Scientist: The surface this binder covers is a stretch of loops and strand edges, with many nonpolar side chains and a few acidic ones, on the 2-keto-4-pentenoate hydratase/2-oxohepta-3-ene-1,7-dioic acid hydratase of Gracilibacillus boraciitolerans.

The target sequence is MLFSKFNNALIGPEDEIYKSDATEKLDYEVELAVVIGAKASKVKKEDALDYIAGYTIGNDISARDLQKRTPQWLQGKSLDHTTPIGPWIVTTSEINDPGNLSIKSYVNGEPRQSSNTKQLIFDVQYLIEFISNLMTLDPGDIILTGTPGGVGMAMNPPKFLEADDLVTLEIDKIGKLENKVIAK

The starting 63-residue minibinder is RRIRIEVTREDDDDDDVVEFEVIVPGPDGEKITDSFLKIAIKWARVFRNIDKDDELKIRVVED

Structure prediction before any mutation:
Amino acid sequence: MLFSKFNNALIGPEDEIYKSDATEKLDYEVELAVVIGAKASKVKKEDALDYIAGYTIGNDISARDLQKRTPQWLQGKSLDHTTPIGPWIVTTSEINDPGNLSIKSYVNGEPRQSSNTKQLIFDVQYLIEFISNLMTLDPGDIILTGTPGGVGMAMNPPKFLEADDLVTLEIDKIGKLENKVIAK
Amino acid sequence: RRIRIEVTREDDDDDDVVEFEVIVPGPDGEKITDSFLKIAIKWARVFRNIDKDDELKIRVVED
């Protein structure tokens, strides 16, 4: 599923996640992030990896209550300061197989998501082929590849992010991305 | 090894430094390509909401 985010949503590894009064159901999503390195249009799967600059971590933060209010989902994915990207880009020379990396999330040290990118329904090559047939991808574009189970909404009872929560994401061969939630 | 790319506005070196790090293989690893420099500029403008008309300077720092 393709989601769009506005530029105002993106934050770096030293920035804080904003929890606004607009939502009571802010939720984490650890995702392998693919950074495009070359202009890609109508790219075939077997060539897809040639267009990648490297990999990083994304936190595809969602406001689950705003997401439900409209079928376009934009309200839930585009709040200010809600999409951490980082901590660094690991080149394709270091990661030649993005399809077998452990992927985990923690909130205040408590494990939430723990899986492997081999469980992705649509692998990186497929996503690049699919998206590049819909639009031209340019260097610096970011593809978030999907999140495993264990998001807060899926817990029983559901458990959403609050101010002062520390969200830690970890992907094998990349490292950790950690951001604190603050009230805004 | 880590290579830092620092992006700043041409006329302000203070609080506007944006750092990007790239992990490359080995001590004899490849140099940063032009595509990473373009990415660093693009990301700096997006992450810090910098006007496209503002001039940026870029510095590559290798450990």

Colleague: The binder meets it mainly with its helix and second strand. All structures and binding effects here are computed, not measured.

Scientist: Take binder phenylalanine 47 to methionine. The helix's Phe47 rests against target Leu10, Ile11, Gly12 and Ile85. Does that help or harm?

Colleague: It helps predicted binding and becomes the baseline. Met47 keeps these contacts except Ile85. A flexible nonpolar chain may fit this patch more easily than a rigid ring.

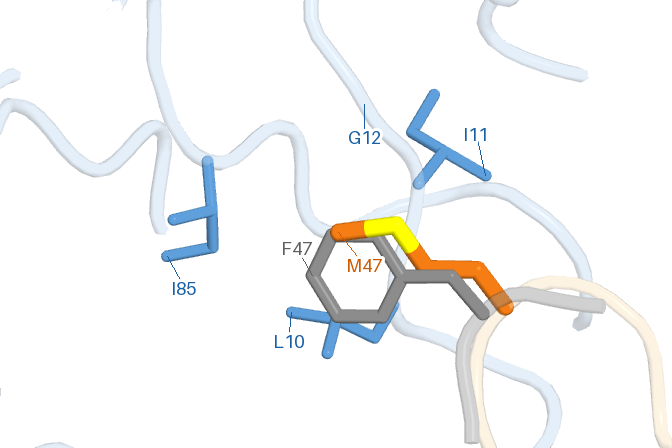
Phenylalanine 47 to methionine by target Leu10, Ile11, Gly12 and Ile85, with the old side chain gray, the new orange and target residues blue. Throughout, dashed lines are the polar contacts of just the one model drawn; some don't hold up in repeat predictions, and the text doesn't count them.

Scientist: Would you order glutamate 21 to glutamine with isoleucine 39 to valine? Binder Glu21 touches target Trp88 and pairs backbones with Ile89; the helix's Ile39 meets target Val35, Pro139 and Gly140.

Colleague: Predicted binding drops, so the baseline stays. No reliable pose emerges. The shorter valine may underfill its nonpolar site, but either mutation could be responsible.

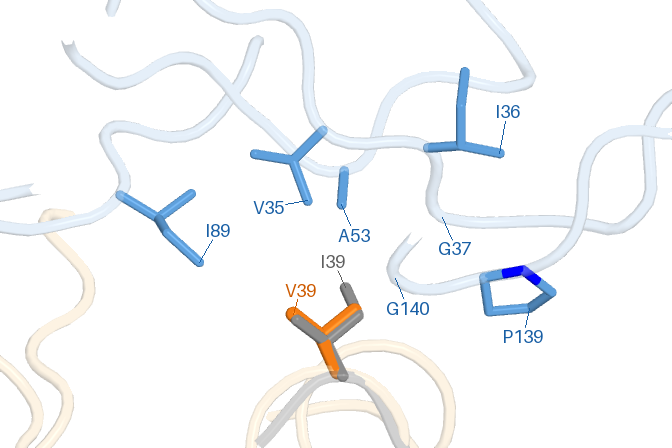
Isoleucine 39 to valine near target Val35, Pro139 and Gly140.

Scientist: Can valine 22 to glutamate with methionine 47 to isoleucine out-bind the baseline? Binder Val22 grazes target Trp88, Ile89 and Thr91, while Met47 covers target Leu10 through Gly12.

Colleague: No, it is predicted to fall far short, and its placement is uncertain. A charge beside nonpolar residues could be costly, as could a branched side chain at 47.

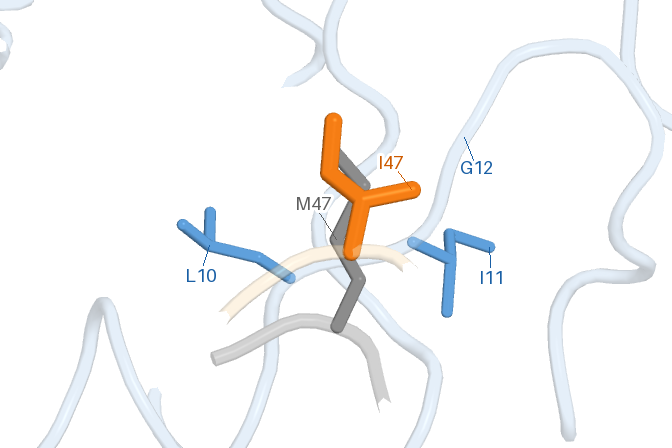
Methionine 47 to isoleucine near target Leu10, Ile11 and Gly12.

Scientist: What about glutamate 21 to alanine, serine 35 to isoleucine and phenylalanine 36 to histidine? Binder Glu21 lies along target Trp88 and Ile89, Ser35 brushes target Gly37, and Phe36 contacts target Ala53, Ile89 and Thr91. Help or harm?

Colleague: Neither, really, in the prediction, so the baseline stands. Ala21 keeps the Trp88 contact and backbone bond, which needs no particular side chain. Binder Ile35 meets target Gly37 and Pro139, while His36 only skims Ala53 and Thr91. Gain and loss may cancel.

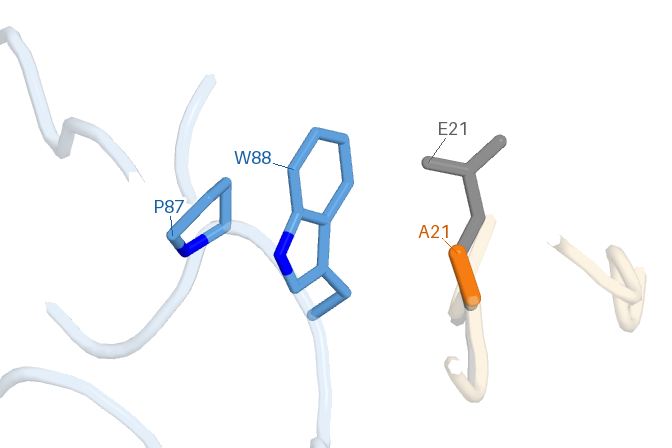
Glutamate 21 to alanine beside target Pro87 and Trp88.

Scientist: Is valine 46 to alanine with isoleucine 58 to valine better or worse? Binder Val46 touches target Leu10; Ile58, in the third strand, makes no lasting contact.

Colleague: Better; predicted binding improves, and both carry forward. Ala46 still touches Leu10, and Val58 stays clear. A small residue may let the helix settle closer, though neither mutation is tested alone.

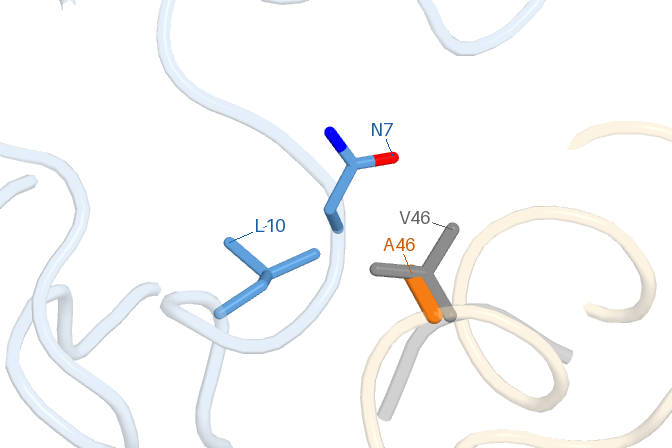
Valine 46 to alanine near target Asn7 and Leu10.

Scientist: Can arginine 2 to asparagine with alanine 46 to phenylalanine beat that? Binder Arg2, in the first strand, lies against target Trp88, and Ala46 against target Leu10.

Colleague: No, the prediction is far worse, with no dependable pose. A ring may crowd position 46, and asparagine may be too short to reach Trp88. Both are dropped.

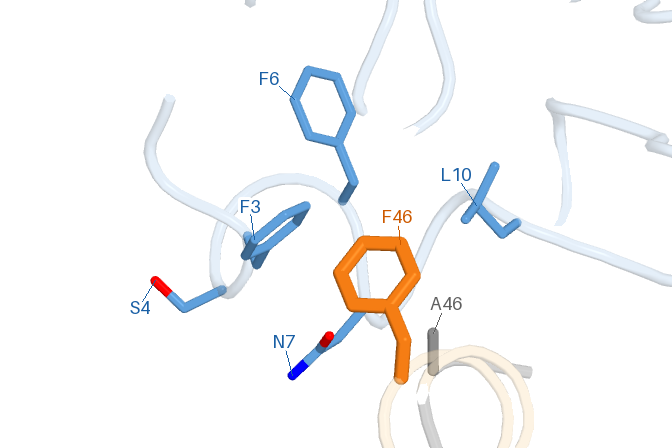
Alanine 46 to phenylalanine near target Phe6, Asn7 and Leu10.

Scientist: Consider isoleucine 23 to asparagine, methionine 47 to proline and arginine 48 to lysine. Binder Ile23 contacts target Trp88 and Val90 and pairs backbones with Ile89 and Thr91. Met47 covers the target's Leu10 patch, and Arg48 forms a salt bridge with target Asp15. Help or harm?

Colleague: It harms predicted binding greatly, so none stays. Asn23 retains only Trp88 and Ile89, Pro47 loses its patch, and Lys48 gives up the salt bridge, just grazing target Asn8. Proline may also distort the helix, but the blame can't be divided.

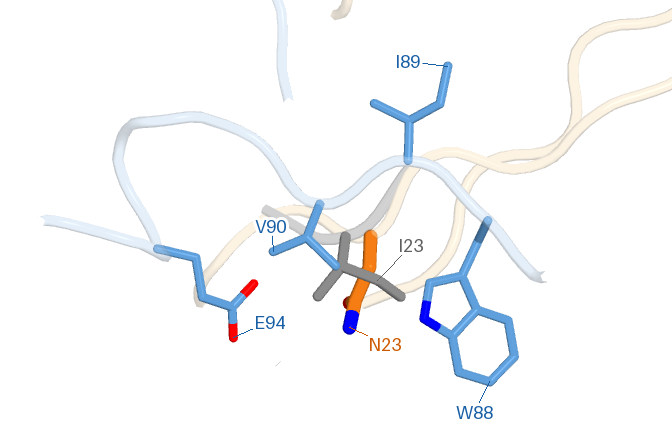
Isoleucine 23 to asparagine beside target Trp88, Ile89 and Val90.

Scientist: Should I order threonine 8 to glycine? Binder Thr8 sits in the first strand, without any persistent target contact.

Colleague: It is expected to bind worse than the baseline. Gly8 makes no contact either, so the interface offers no explanation. Glycine favors strands poorly and may loosen the fold.

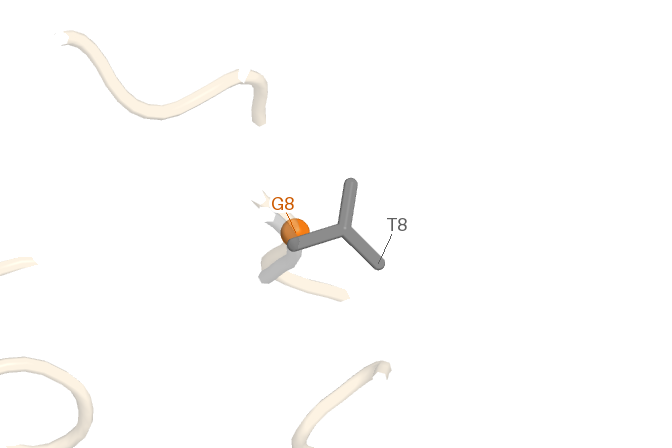
Threonine 8 to glycine, with no target residue close enough to draw.

Scientist: Can valine 24 to isoleucine, aspartate 28 to glutamate and lysine 38 to valine outdo the baseline? Binder Val24 brushes target Thr91 and Glu94; the loop's Asp28 and the helix's Lys38 hold no contact.

Colleague: Yes, the prediction says they can, and this mutant becomes the baseline. Ile24 settles against Thr91, Val38 lightly touches target Pro139, and Glu28 stays free. Extra nonpolar contact at the rim may help, though no single mutation earns the credit.

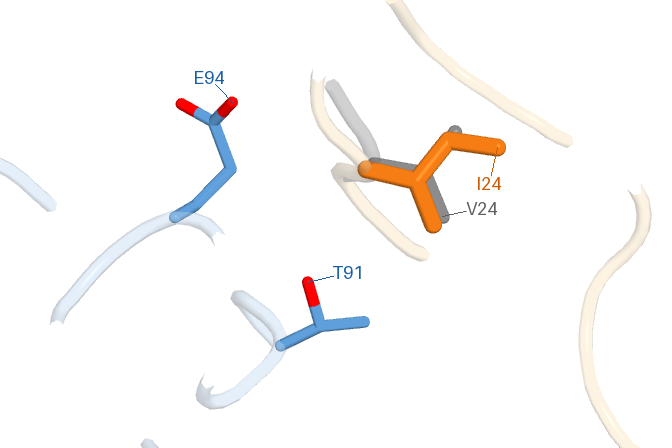
Valine 24 to isoleucine near target Thr91 and Glu94.

Scientist: Do arginine 2 to isoleucine, phenylalanine 36 to histidine and tryptophan 43 to glutamate help or harm? Binder Arg2 meets target Trp88, and Phe36 target Ala53, Ile89 and Thr91. The helix's Trp43 nestles among target Val35, Ile85, Ile89 and Ile142, hydrogen-bonding to Gly140's backbone.

Colleague: They do large predicted harm, leaving no trustworthy pose, and are discarded. I suspect Glu43 most, since it replaces a large ring with a charge in a greasy site, but it isn't isolated.

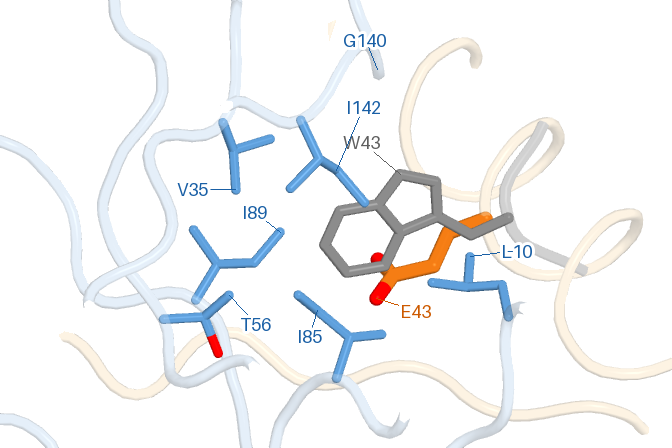
Tryptophan 43 to glutamate, laid onto the earlier design's pose, near target Val35, Ile85, Ile89 and Ile142.

Scientist: Is glutamate 19 to isoleucine with lysine 52 to glutamate worth ordering? Neither binder residue, in the second strand and a loop respectively, keeps contact with the target.

Colleague: Predicted binding improves, and both join the baseline. Neither new residue touches the target, but contacts shift. Binder Val22, Pro25 and Pro27 gain target Ile89, Trp88 and Glu94 respectively, while Glu21 loses Trp88 and Ile89, and Ile23 loses Val90. Isoleucine suits strands, so the benefit may be indirect.

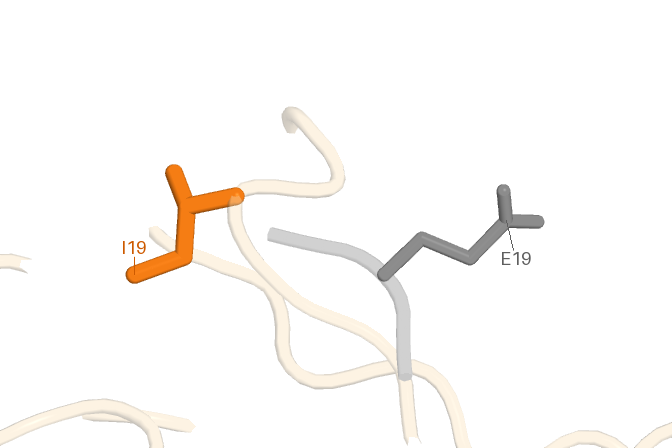
Glutamate 19 to isoleucine, with the old binder laid onto the new pose and no target residue close enough to draw.

Scientist: Can proline 25 to glutamate, isoleucine 39 to leucine and alanine 46 to lysine bind more tightly? Binder Pro25 touches target Trp88, Ile39 target Val35, Pro139 and Gly140, and Ala46 now target Asn7.

Colleague: No, they fall short in the prediction and are dropped. Glu25 contacts Trp88 and Val90 and pairs backbones with target Ile89 and Thr91. But Leu39 trades its old partners for Ile89, and Lys46 scarcely reaches Asn7. A displaced helix may outweigh the new bonds.

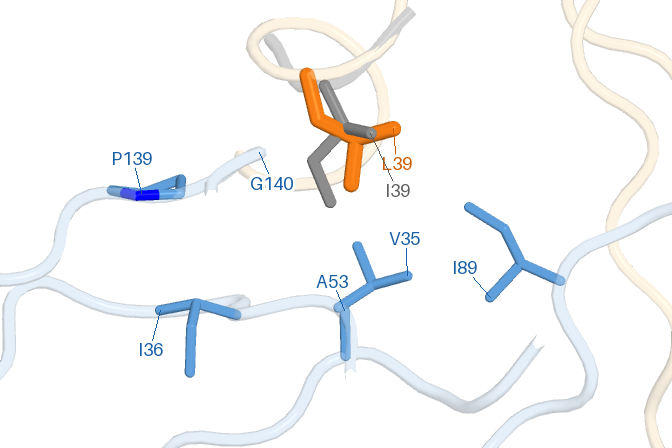
Isoleucine 39 to leucine near target Val35, Ile89, Pro139 and Gly140.

Scientist: Does arginine 2 to methionine help or harm? Binder Arg2 leans on target Trp88.

Colleague: Neither; computed binding is about the same, and Arg2 stays. Met2 also rests on Trp88, suggesting that a long chain serves here without needing a charge.

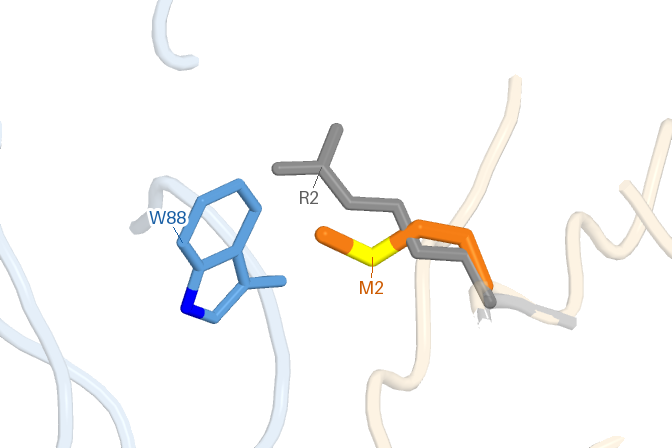
Arginine 2 to methionine beside target Trp88.

Scientist: Would arginine 1 to methionine be a better order? Binder Arg1 begins the first strand and has no stable target contact.

Colleague: Worse; predicted binding drops, so Arg1 stays. Met1 makes no contact either. Binder Val22, Pro25 and Pro27 lose their recent gains, while Glu21 and Ile23 recover earlier contacts. Why the strand shifts is unclear.

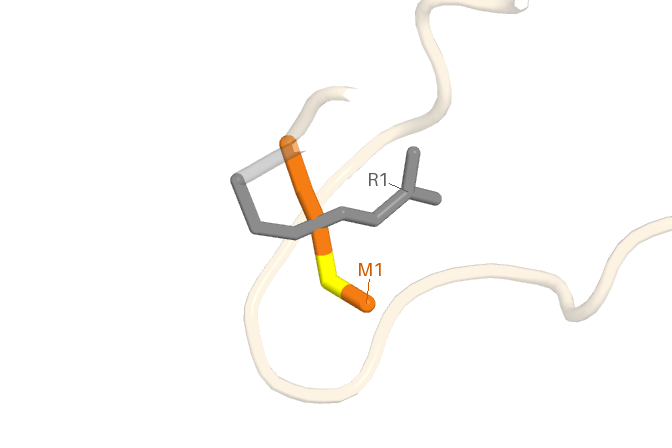
Arginine 1 to methionine, with no target residue close enough to draw.

Scientist: Can proline 27 to glutamate, glycine 29 to alanine and phenylalanine 36 to tyrosine top the baseline? In the binder's loop, Pro27 touches target Glu94 and Gly29 touches nothing steadily. Phe36 contacts target Ala53, Ile89 and Thr91.

Colleague: No, they are predicted to bind worse. Glu27 loses Glu94, perhaps through charge repulsion, and Ala29 stays clear. Tyr36 touches Ala53 and hydrogen-bonds to its backbone but loses Ile89 and Thr91. Binder Glu30 also loses its hydrogen bond to target Ser93. The new bond apparently can't offset these losses.

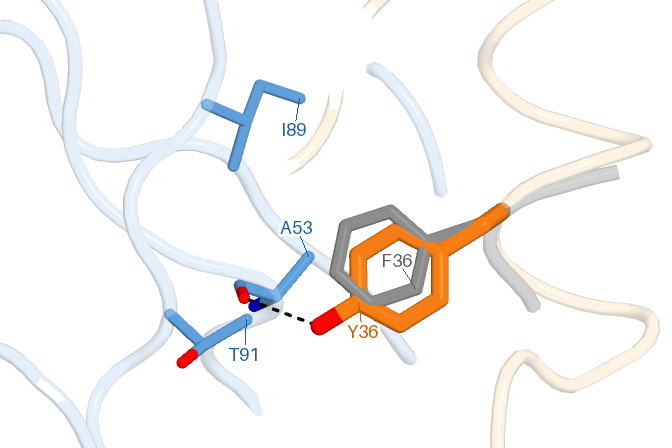
Phenylalanine 36 to tyrosine near target Ala53, Ile89 and Thr91.

Scientist: Which design comes out best?

Colleague: The baseline that gained Ile19 and Glu52, which also carries Ile24, Glu28, Val38, Ala46, Met47 and Val58. Its modelled interface is confident, and its predicted binding is far better than the start's.

Its sequence is RRIRIEVTREDDDDDDVVIFEVIIPGPEGEKITDSFLVIAIKWARAMRNIDEDDELKVRVVED

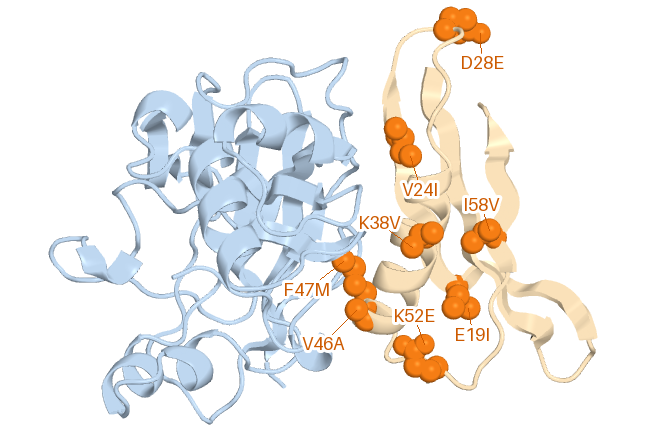
The final complex, with the target pale blue, the binder pale orange and side chains that differ from the start as orange spheres.

Scientist: So what does this target want from a binder?

Colleague: The predictions favor a helix with a nonpolar face: Trp43 among target Val35, Ile85, Ile89 and Ile142, Ile39 by target Pro139, Phe36 by target Ala53, a small residue at 46, and flexible Met47 against target Leu10 and Ile11. Binder Lys42 and Arg48 add salt bridges to target Asp141 and Asp15. Alongside, they favor a strand with nonpolar residues at binder positions 22 to 25, pairing backbones with target Ile89 and covering Trp88, helped by a long chain at binder position 2.

They disfavor glycine at binder position 8 and methionine at 1. Judging only from combined mutations, they also suggest avoiding charged or polar residues in the nonpolar contacts, bulk at 46, reshaping 39, and proline in the helix.